# Mutating an antibody Fv against ribosomal protein uS17

The target is the bacterial small ribosomal subunit protein uS17.

Target sequence: MSKKILKGKVVSAKMQKTVVVAVELPKKHPIYGKMVKNTRRFKARIDNPIKEGDEVVIEECRPLSKEVTWIVTENLSEGKK

Starting Fv, with the heavy chain (HC) and light chain (LC) each numbered sequentially: VH: QVQLQESGPGLVKPSETLSLTCTVSGFSVTQYKLHWVRQAPGKGLEWLGVIDKKGNTDYNTPFTSRLTISVDTSKNQFSLKLSSVTAADTAVYYCARSIAGNLDHWGQGTLVTVSS VL: EIVLTQSPDFQSVTPKEKVTITCRASQSVGAALHWYQQKPDQSPKLLIKHADYLQSGIPSRFSGSGSGTDFTLTINSLEAEDAATYYCQQGLEYPLTFGQGTKLEIK

Computed backbone of the complex, before any changes:
Amino acid sequence: MSKKILKGKVVSAKMQKTVVVAVELPKKHPIYGKMVKNTRRFKARIDNPIKEGDEVVIEECRPLSKEVTWIVTENLSEGKK
Amino acid sequence: QVQLQESGPGLVKPSETLSLTCTVSGFSVTQYKLHWVRQAPGKGLEWLGVIDKKGNTDYNTPFTSRLTISVDTSKNQFSLKLSSVTAADTAVYYCARSIAGNLDHWGQGTLVTVSS
Amino acid sequence: EIVLTQSPDFQSVTPKEKVTITCRASQSVGAALHWYQQKPDQSPKLLIKHADYLQSGIPSRFSGSGSGTDFTLTINSLEAEDAATYYCQQGLEYPLTFGQGTKLEIK
């Protein structure tokens, strides 16, 4: 049972206990064949305050709600850069 | 500060059970995932297994039938038992903790020799 | 399981020069790639986490880069104390796996 761990940037912190994290993944363009960026957005549960713009690590977990299947395990922006 | 310290017998006879304890300080065993990693003399690092904050374990495939990792929250310790050892289990054994798969603190290691 | 292959296995380097060590994963690990330094008779020490984040207390001459399958550890202006074996490790899925190690010597 593999867990996925992703690094991304918080793009919304408006919800209680949940942030939206944008993760950039390289992807080969299906028609032109060159690499383009592919940004995915994930809802992740938080235990501590996290603000928009923070860089975070999220880990896949059992669904905590219908849309929240990730948790923030580390805030890489915490503690002054 | 954060510390992990392995303890246990340094010599184990073949076919017996290797038993080690990691005593931690500076954090609670319930706050992090807790790992055992070993290193045979002159060789690379080999991950053995993990116990998570809820007590669930995952073991590296070769060890699933022989390895038990457990935690004692009252003593702030976790342990390793490896049964039916052979000379191939001679190694330095490390305990370590992780946040998100990164092992940020390690014990100093203890050499365990399997020999008649 | 995810196999990590480091290159080179061994490197002898002059002080003050730049060192590059690579790690290739058999399948994508995203950013879940970590680097460790192990000096003789010591435990491993975390240097770089999540591909490119410098662990607290590690000198700034160390840096990491990469994502997916190809990762690089760089030591900018090598110091004598950097003689050690370096390991990459994927933290994406169990079993956690390590590269075979890169031994770095100072000329």

All structures and outcomes here are computed, with nothing measured in a lab.

## Round 1

What is the predicted effect on binding of D to S at LC position 52?

Negative. LC D52, in CDR-L2, forms a salt bridge with target K7. Serine is shorter and uncharged, so losing that pairing is the likely cause, although the variant cannot be placed reliably on the target. The starting design remains the running best.

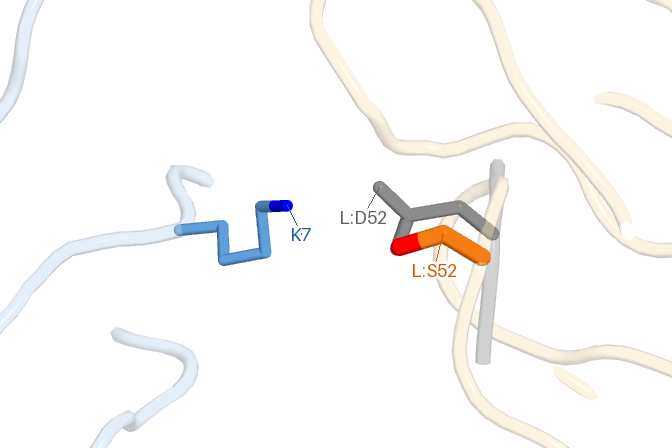
D to S at LC position 52 is shown near target K7, with the old side chain gray, the new one orange and target residues blue. These views use one predicted model apiece and draw its polar contacts as dashes; the text goes by what most predictions agree on, which may be fewer bonds.

## Round 2

Does H to I at LC position 50 bring about stronger predicted binding than that of the running best?

No, predicted binding weakens. LC H50, in CDR-L2, rests against target V57 and L76, hydrogen-bonds to target E74 and shares a backbone hydrogen bond with target K7. The variant's pose is uncertain, but branched isoleucine may fit poorly where a flat ring sits. The mutation is dropped.

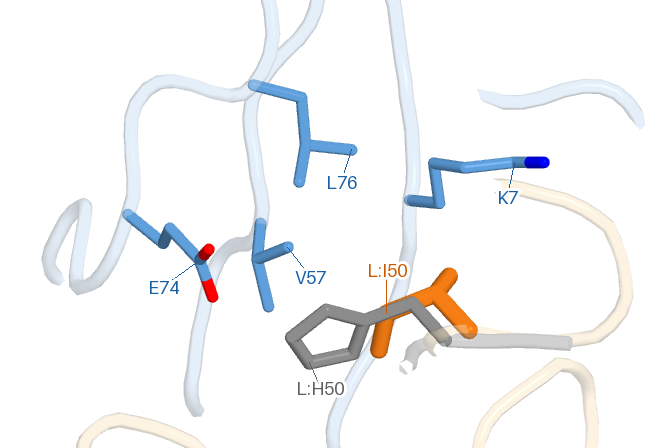
H to I at LC position 50 is shown with target K7, V57, E74 and L76.

## Round 3

I to N at HC position 99: good idea or bad idea for binding?

Bad idea; predicted binding drops. HC I99, in CDR-H3, only grazes target E59, T73 and E74, and the variant has no dependable pose. Such light contacts do not explain the loss, though isoleucine may help shape the loop. HC I99 stays.

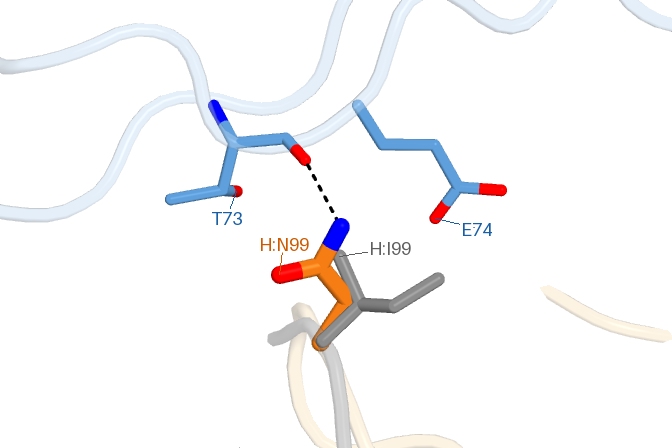
I to N at HC position 99 is shown beside target T73 and E74.

## Round 4

Does A to S at HC position 100 reduce the binder's predicted affinity?

No, it raises it. HC A100, in CDR-H3, lies at the edge of contact with target I5, V57 and T73. Serine hydrogen-bonds to target T73 and E74, which suggests that its hydroxyl reaches polar partners while adding little bulk. HC S100 joins the running best.

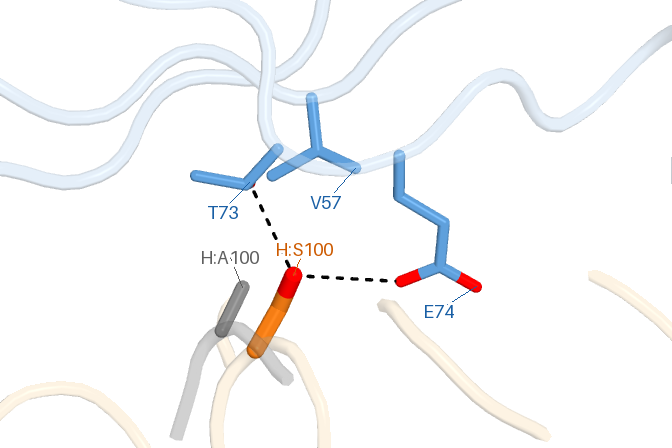
A to S at HC position 100 is shown with target V57, T73 and E74.

## Round 5

Does binding get worse or better with S to D at HC position 100?

Far worse, according to the prediction. HC S100 hydrogen-bonds to target T73 and E74, whereas the aspartate variant finds no convincing placement. Aspartate lacks serine's hydroxyl donor and would bring a negative charge close to target E74, so repulsion is a plausible cause. Serine is kept.

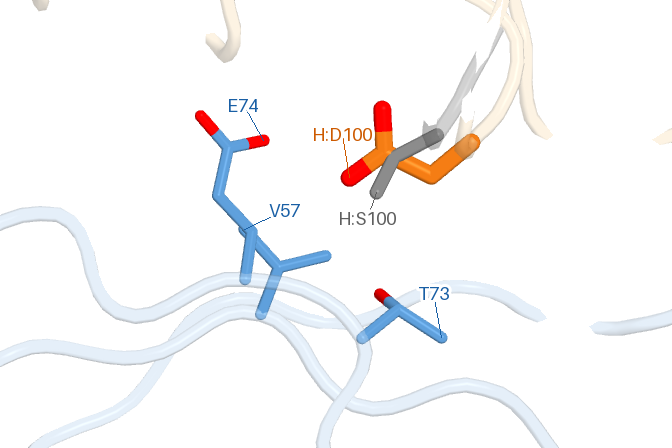
S to D at HC position 100 is shown with target V57, T73 and E74.

## Round 6

Where does the variant with D to W at LC position 52 land relative to the running best?

Far below it in predicted binding. Tryptophan cannot reproduce the salt bridge between LC D52 and target K7, and the resulting complex is too uncertain to read. Like serine it removes the charge, and its large rings may also crowd the site. LC D52 stays.

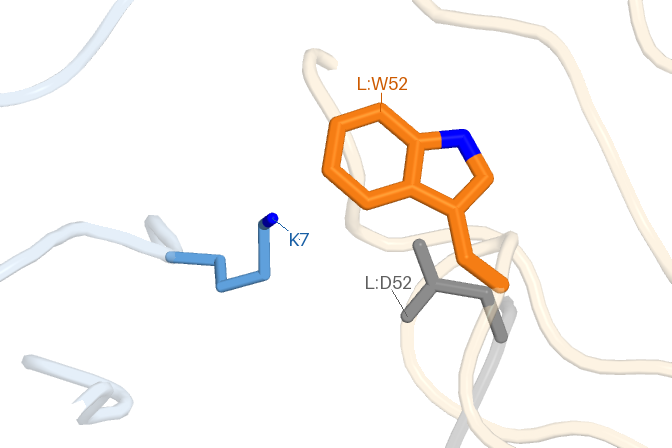
D to W at LC position 52 is shown beside target K7.

## Round 7

What is the predicted effect on binding of G to N at HC position 101?

Positive. HC G101, in CDR-H3, has no consistent contact with the target. Asparagine lies against target I5, and neighboring HC S100 now does too. The new side chain probably helps cover this hydrophobic residue, and replacing flexible glycine may also steady the loop. HC N101 is carried forward.

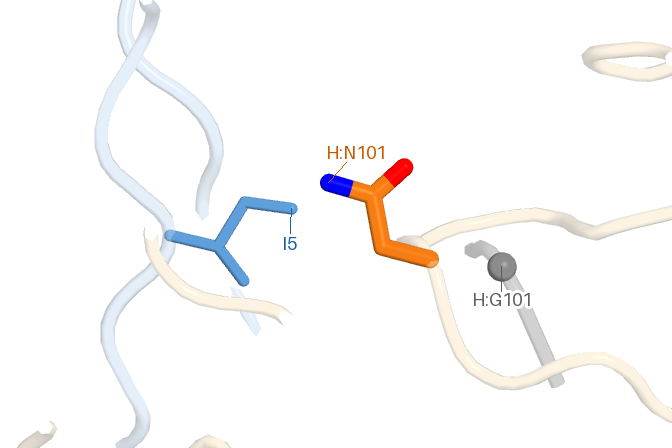
G to N at HC position 101 is shown next to target I5.

## Round 8

Does D to R at LC position 52 bring about stronger predicted binding than that of the running best?

No, predicted binding weakens sharply. Arginine replaces the acidic partner of target K7 with another positive charge, and no trustworthy pose emerges. With serine, tryptophan and arginine all losing here, the simplest inference is that the negative charge matters. The running best keeps LC D52.

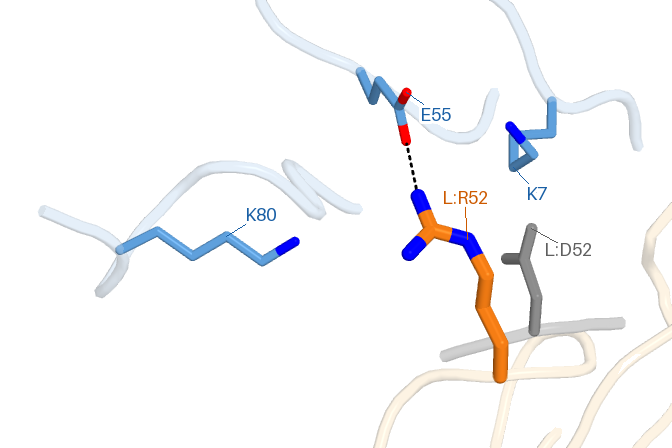
D to R at LC position 52 is shown with target K7, E55 and K80.

## Round 9

A to Y at LC position 31, together with G to R at LC position 91: good idea or bad idea for binding?

Bad idea; predicted binding drops steeply. LC A31, in CDR-L1, sits against target K7, while LC G91, in CDR-L3, just brushes target I5. The variant's placement is unreliable. Both mutations put large side chains where very small residues sit, so crowding is plausible, but neither can be blamed individually. Both are discarded.

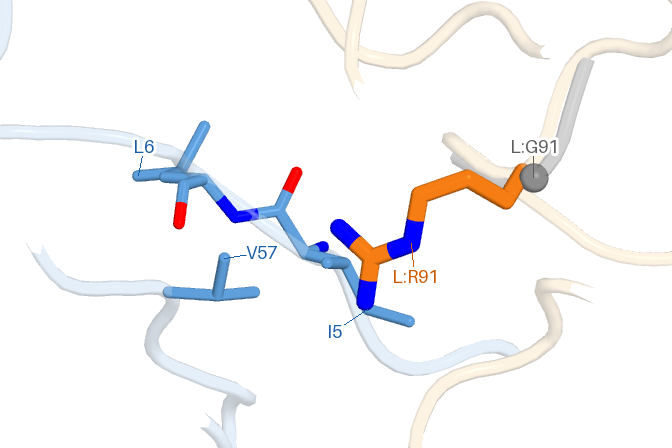
G to R at LC position 91 is shown with target I5, L6 and V57, with the variant laid onto the earlier design's pose.

## Round 10

Do A to L at LC position 31 and Y to Q at LC position 53 together reduce predicted affinity?

Yes, they reduce it greatly. LC A31 touches target K7, and LC Y53, in CDR-L2, hydrogen-bonds to target E55 while lying against target E55, L76 and K80. No clear pose is found for the variant. Glutamine may fail to replace the ring's broad surface, or leucine may be too large; this round cannot separate the two. Neither is kept.

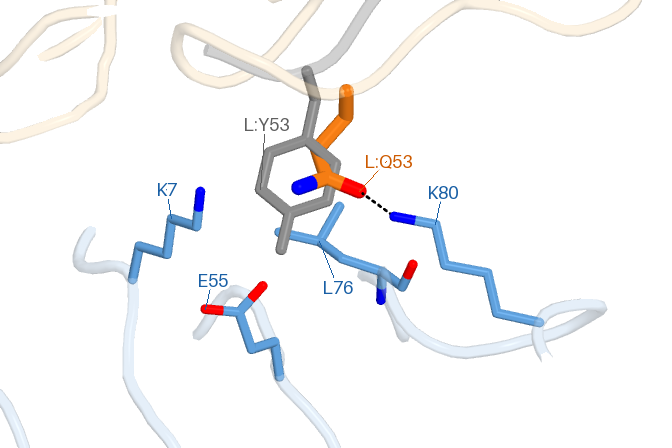
Y to Q at LC position 53 is shown with target K7, E55, L76 and K80.

## Round 11

Does binding get worse or better with E to L at LC position 93?

Worse, by the prediction. LC E93, in CDR-L3, hardly reaches target S2, and leucine makes fuller contact with it. Elsewhere, target E74 loses its hydrogen bond with HC S100 and gains one with HC N102. That exchange may be unfavorable, or an acid may better suit the target's lysine-rich N-terminus. LC E93 stays.

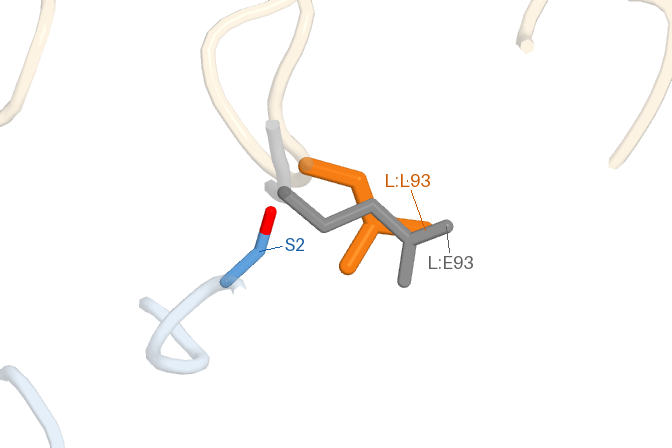
E to L at LC position 93 is shown beside target S2.

## Round 12

Where does the variant with H to F at LC position 50 and Y to L at LC position 94 land relative to the running best?

Above it in predicted binding. LC F50 gives up histidine's hydrogen bond to target E74 but keeps the backbone bond to target K7, and its packing extends from target V57 and L76 to I5 and K7. In CDR-L3, LC L94 only skims target S2, where tyrosine has a backbone hydrogen bond. LC L92 also gains a backbone-to-backbone hydrogen bond with target I5.

A flat, nonpolar ring plausibly suits this hydrophobic patch, which would also fit isoleucine's loss in round 2. Still, neither mutation is tested alone, so neither gets sole credit. Both are carried forward.

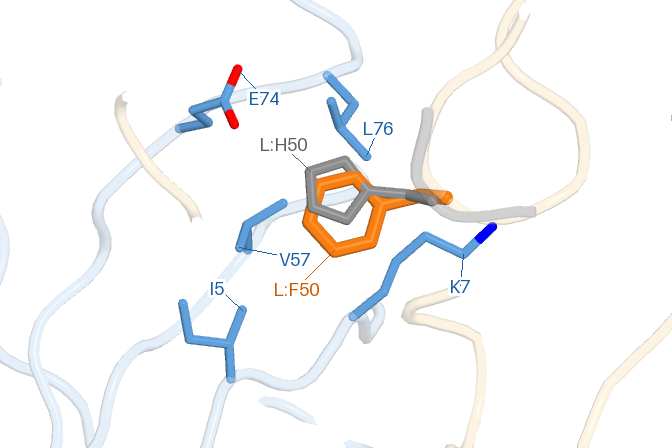
H to F at LC position 50 is shown with target I5, K7, V57, E74 and L76.

## Round 13

Briefly, what is the predicted effect on binding of K to H at HC position 33?

Strongly negative. HC K33, in CDR-H1, forms a salt bridge with target E59. Histidine makes no lasting target contact, and HC I99 also loses its packing against target E74. Being shorter and mostly uncharged at neutral pH, histidine probably lacks both the reach and the charge for this pairing. HC K33 stays.

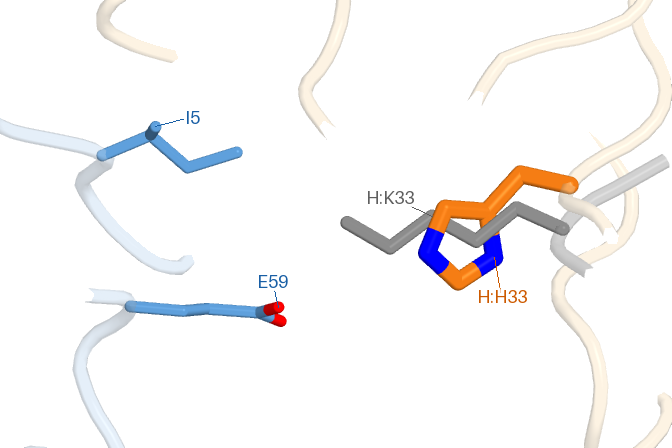
K to H at HC position 33 is shown with target I5 and E59.

## Round 14

Do N to P at HC position 101 and A to P at LC position 31 together bring about stronger predicted binding?

No, predicted binding weakens greatly. HC P101 loses asparagine's contact with target I5, while LC P31 touches target I5 and L6 as well as alanine's partner, target K7. The binder shifts, and new contacts link HC N102 to target E74, LC K49 to target L76 and LC L92 to target I5.

However, the salt bridge from HC K33 to target E59 breaks, and HC I99 comes away from target T73 and E74. These losses seem to outweigh the gains. Proline restricts the backbone, so either mutation could cause the shift, and both are dropped.

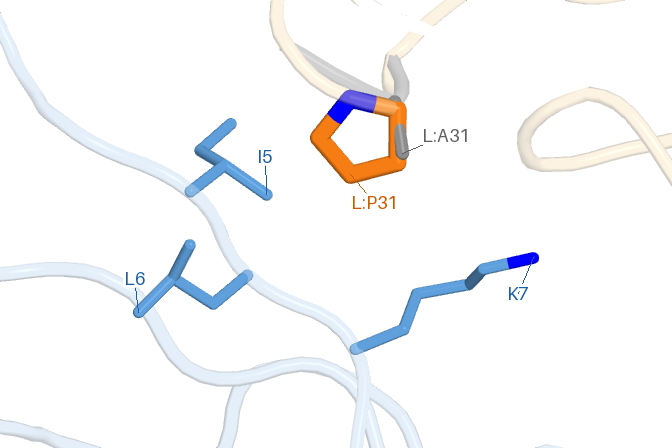
A to P at LC position 31 is shown with target I5, L6 and K7, with the old binder laid onto the new pose.

## Round 15

L to Y at LC position 92: good idea or bad idea for binding?

Good idea; predicted affinity rises. LC L92, in CDR-L3, holds target I5 through a backbone-to-backbone hydrogen bond. Tyrosine preserves that bond and settles against target K4 and L6, while LC E93 gains contact with target K4. The broad ring likely suits both the leucine and the nonpolar stem of the lysine. LC Y92 joins the running best.

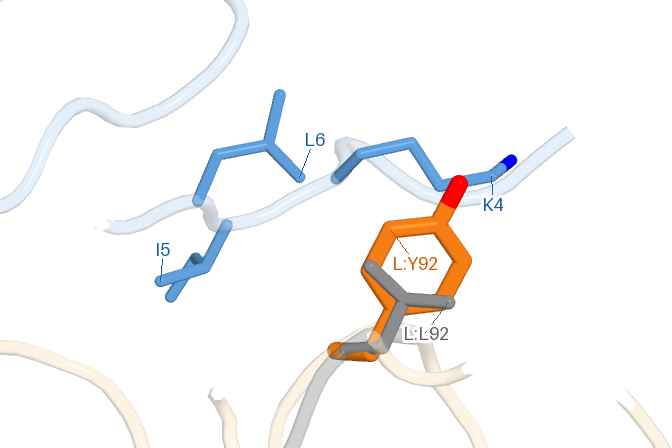
L to Y at LC position 92 is shown with target K4, I5 and L6.

## Round 16

Does K to N at LC position 49 reduce the binder's predicted affinity?

No, it leaves it about the same. LC K49, a framework residue, forms a salt bridge with target E74, whereas asparagine only brushes target E74 and L76. HC N102 gains a hydrogen bond to target E74, which may compensate. With no clear gain, the running best keeps LC K49.

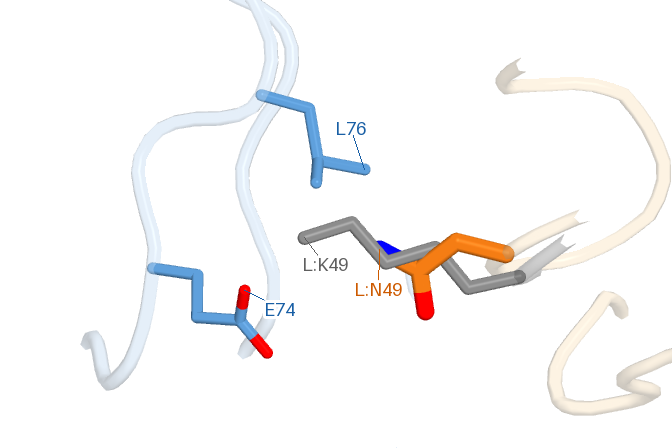
K to N at LC position 49 is shown with target E74 and L76.

## The overall best design

The best design comes from round 15 and is predicted to bind far better than the start. It carries S100 and N101 in the HC, and F50, Y92 and L94 in the LC.

Its sequence: VH: QVQLQESGPGLVKPSETLSLTCTVSGFSVTQYKLHWVRQAPGKGLEWLGVIDKKGNTDYNTPFTSRLTISVDTSKNQFSLKLSSVTAADTAVYYCARSISNNLDHWGQGTLVTVSS VL: EIVLTQSPDFQSVTPKEKVTITCRASQSVGAALHWYQQKPDQSPKLLIKFADYLQSGIPSRFSGSGSGTDFTLTINSLEAEDAATYYCQQGYELPLTFGQGTKLEIK

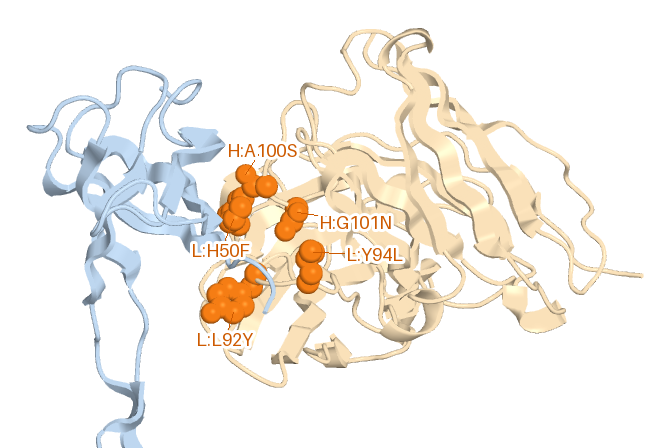
The whole final complex is shown with the target pale blue, the binder pale orange and the side chains that differ from the start as orange spheres.

## What this target wants from a binder

The predictions favor aromatic cover for the target's strands. LC F50 lies across target I5, K7, V57 and L76, with LC Y53 alongside, hydrogen-bonded to target E55. LC Y92 covers target K4 and L6 while its backbone pairs with target I5.

Around this patch, they favor complementary charges: lysine at HC 33 for target E59, aspartate at LC 52 for target K7, and glutamate at LC 93, which forms a salt bridge with target K4 in the final design. The bridge from LC K49 to target E74 appears replaceable.

In CDR-H3, they favor hydrophobic HC I99 and a small hydroxyl at HC 100, both against target T73 and E74, with HC N101 over target I5.

They argue against removing the charges at HC 33, LC 52 or LC 93, placing an acid at HC 100, or swapping the ring at LC 50 for isoleucine. Bulk at LC 31 or 91, glutamine at LC 53 and proline at LC 31 or HC 101 also look risky, though each is seen only in a pair of mutations.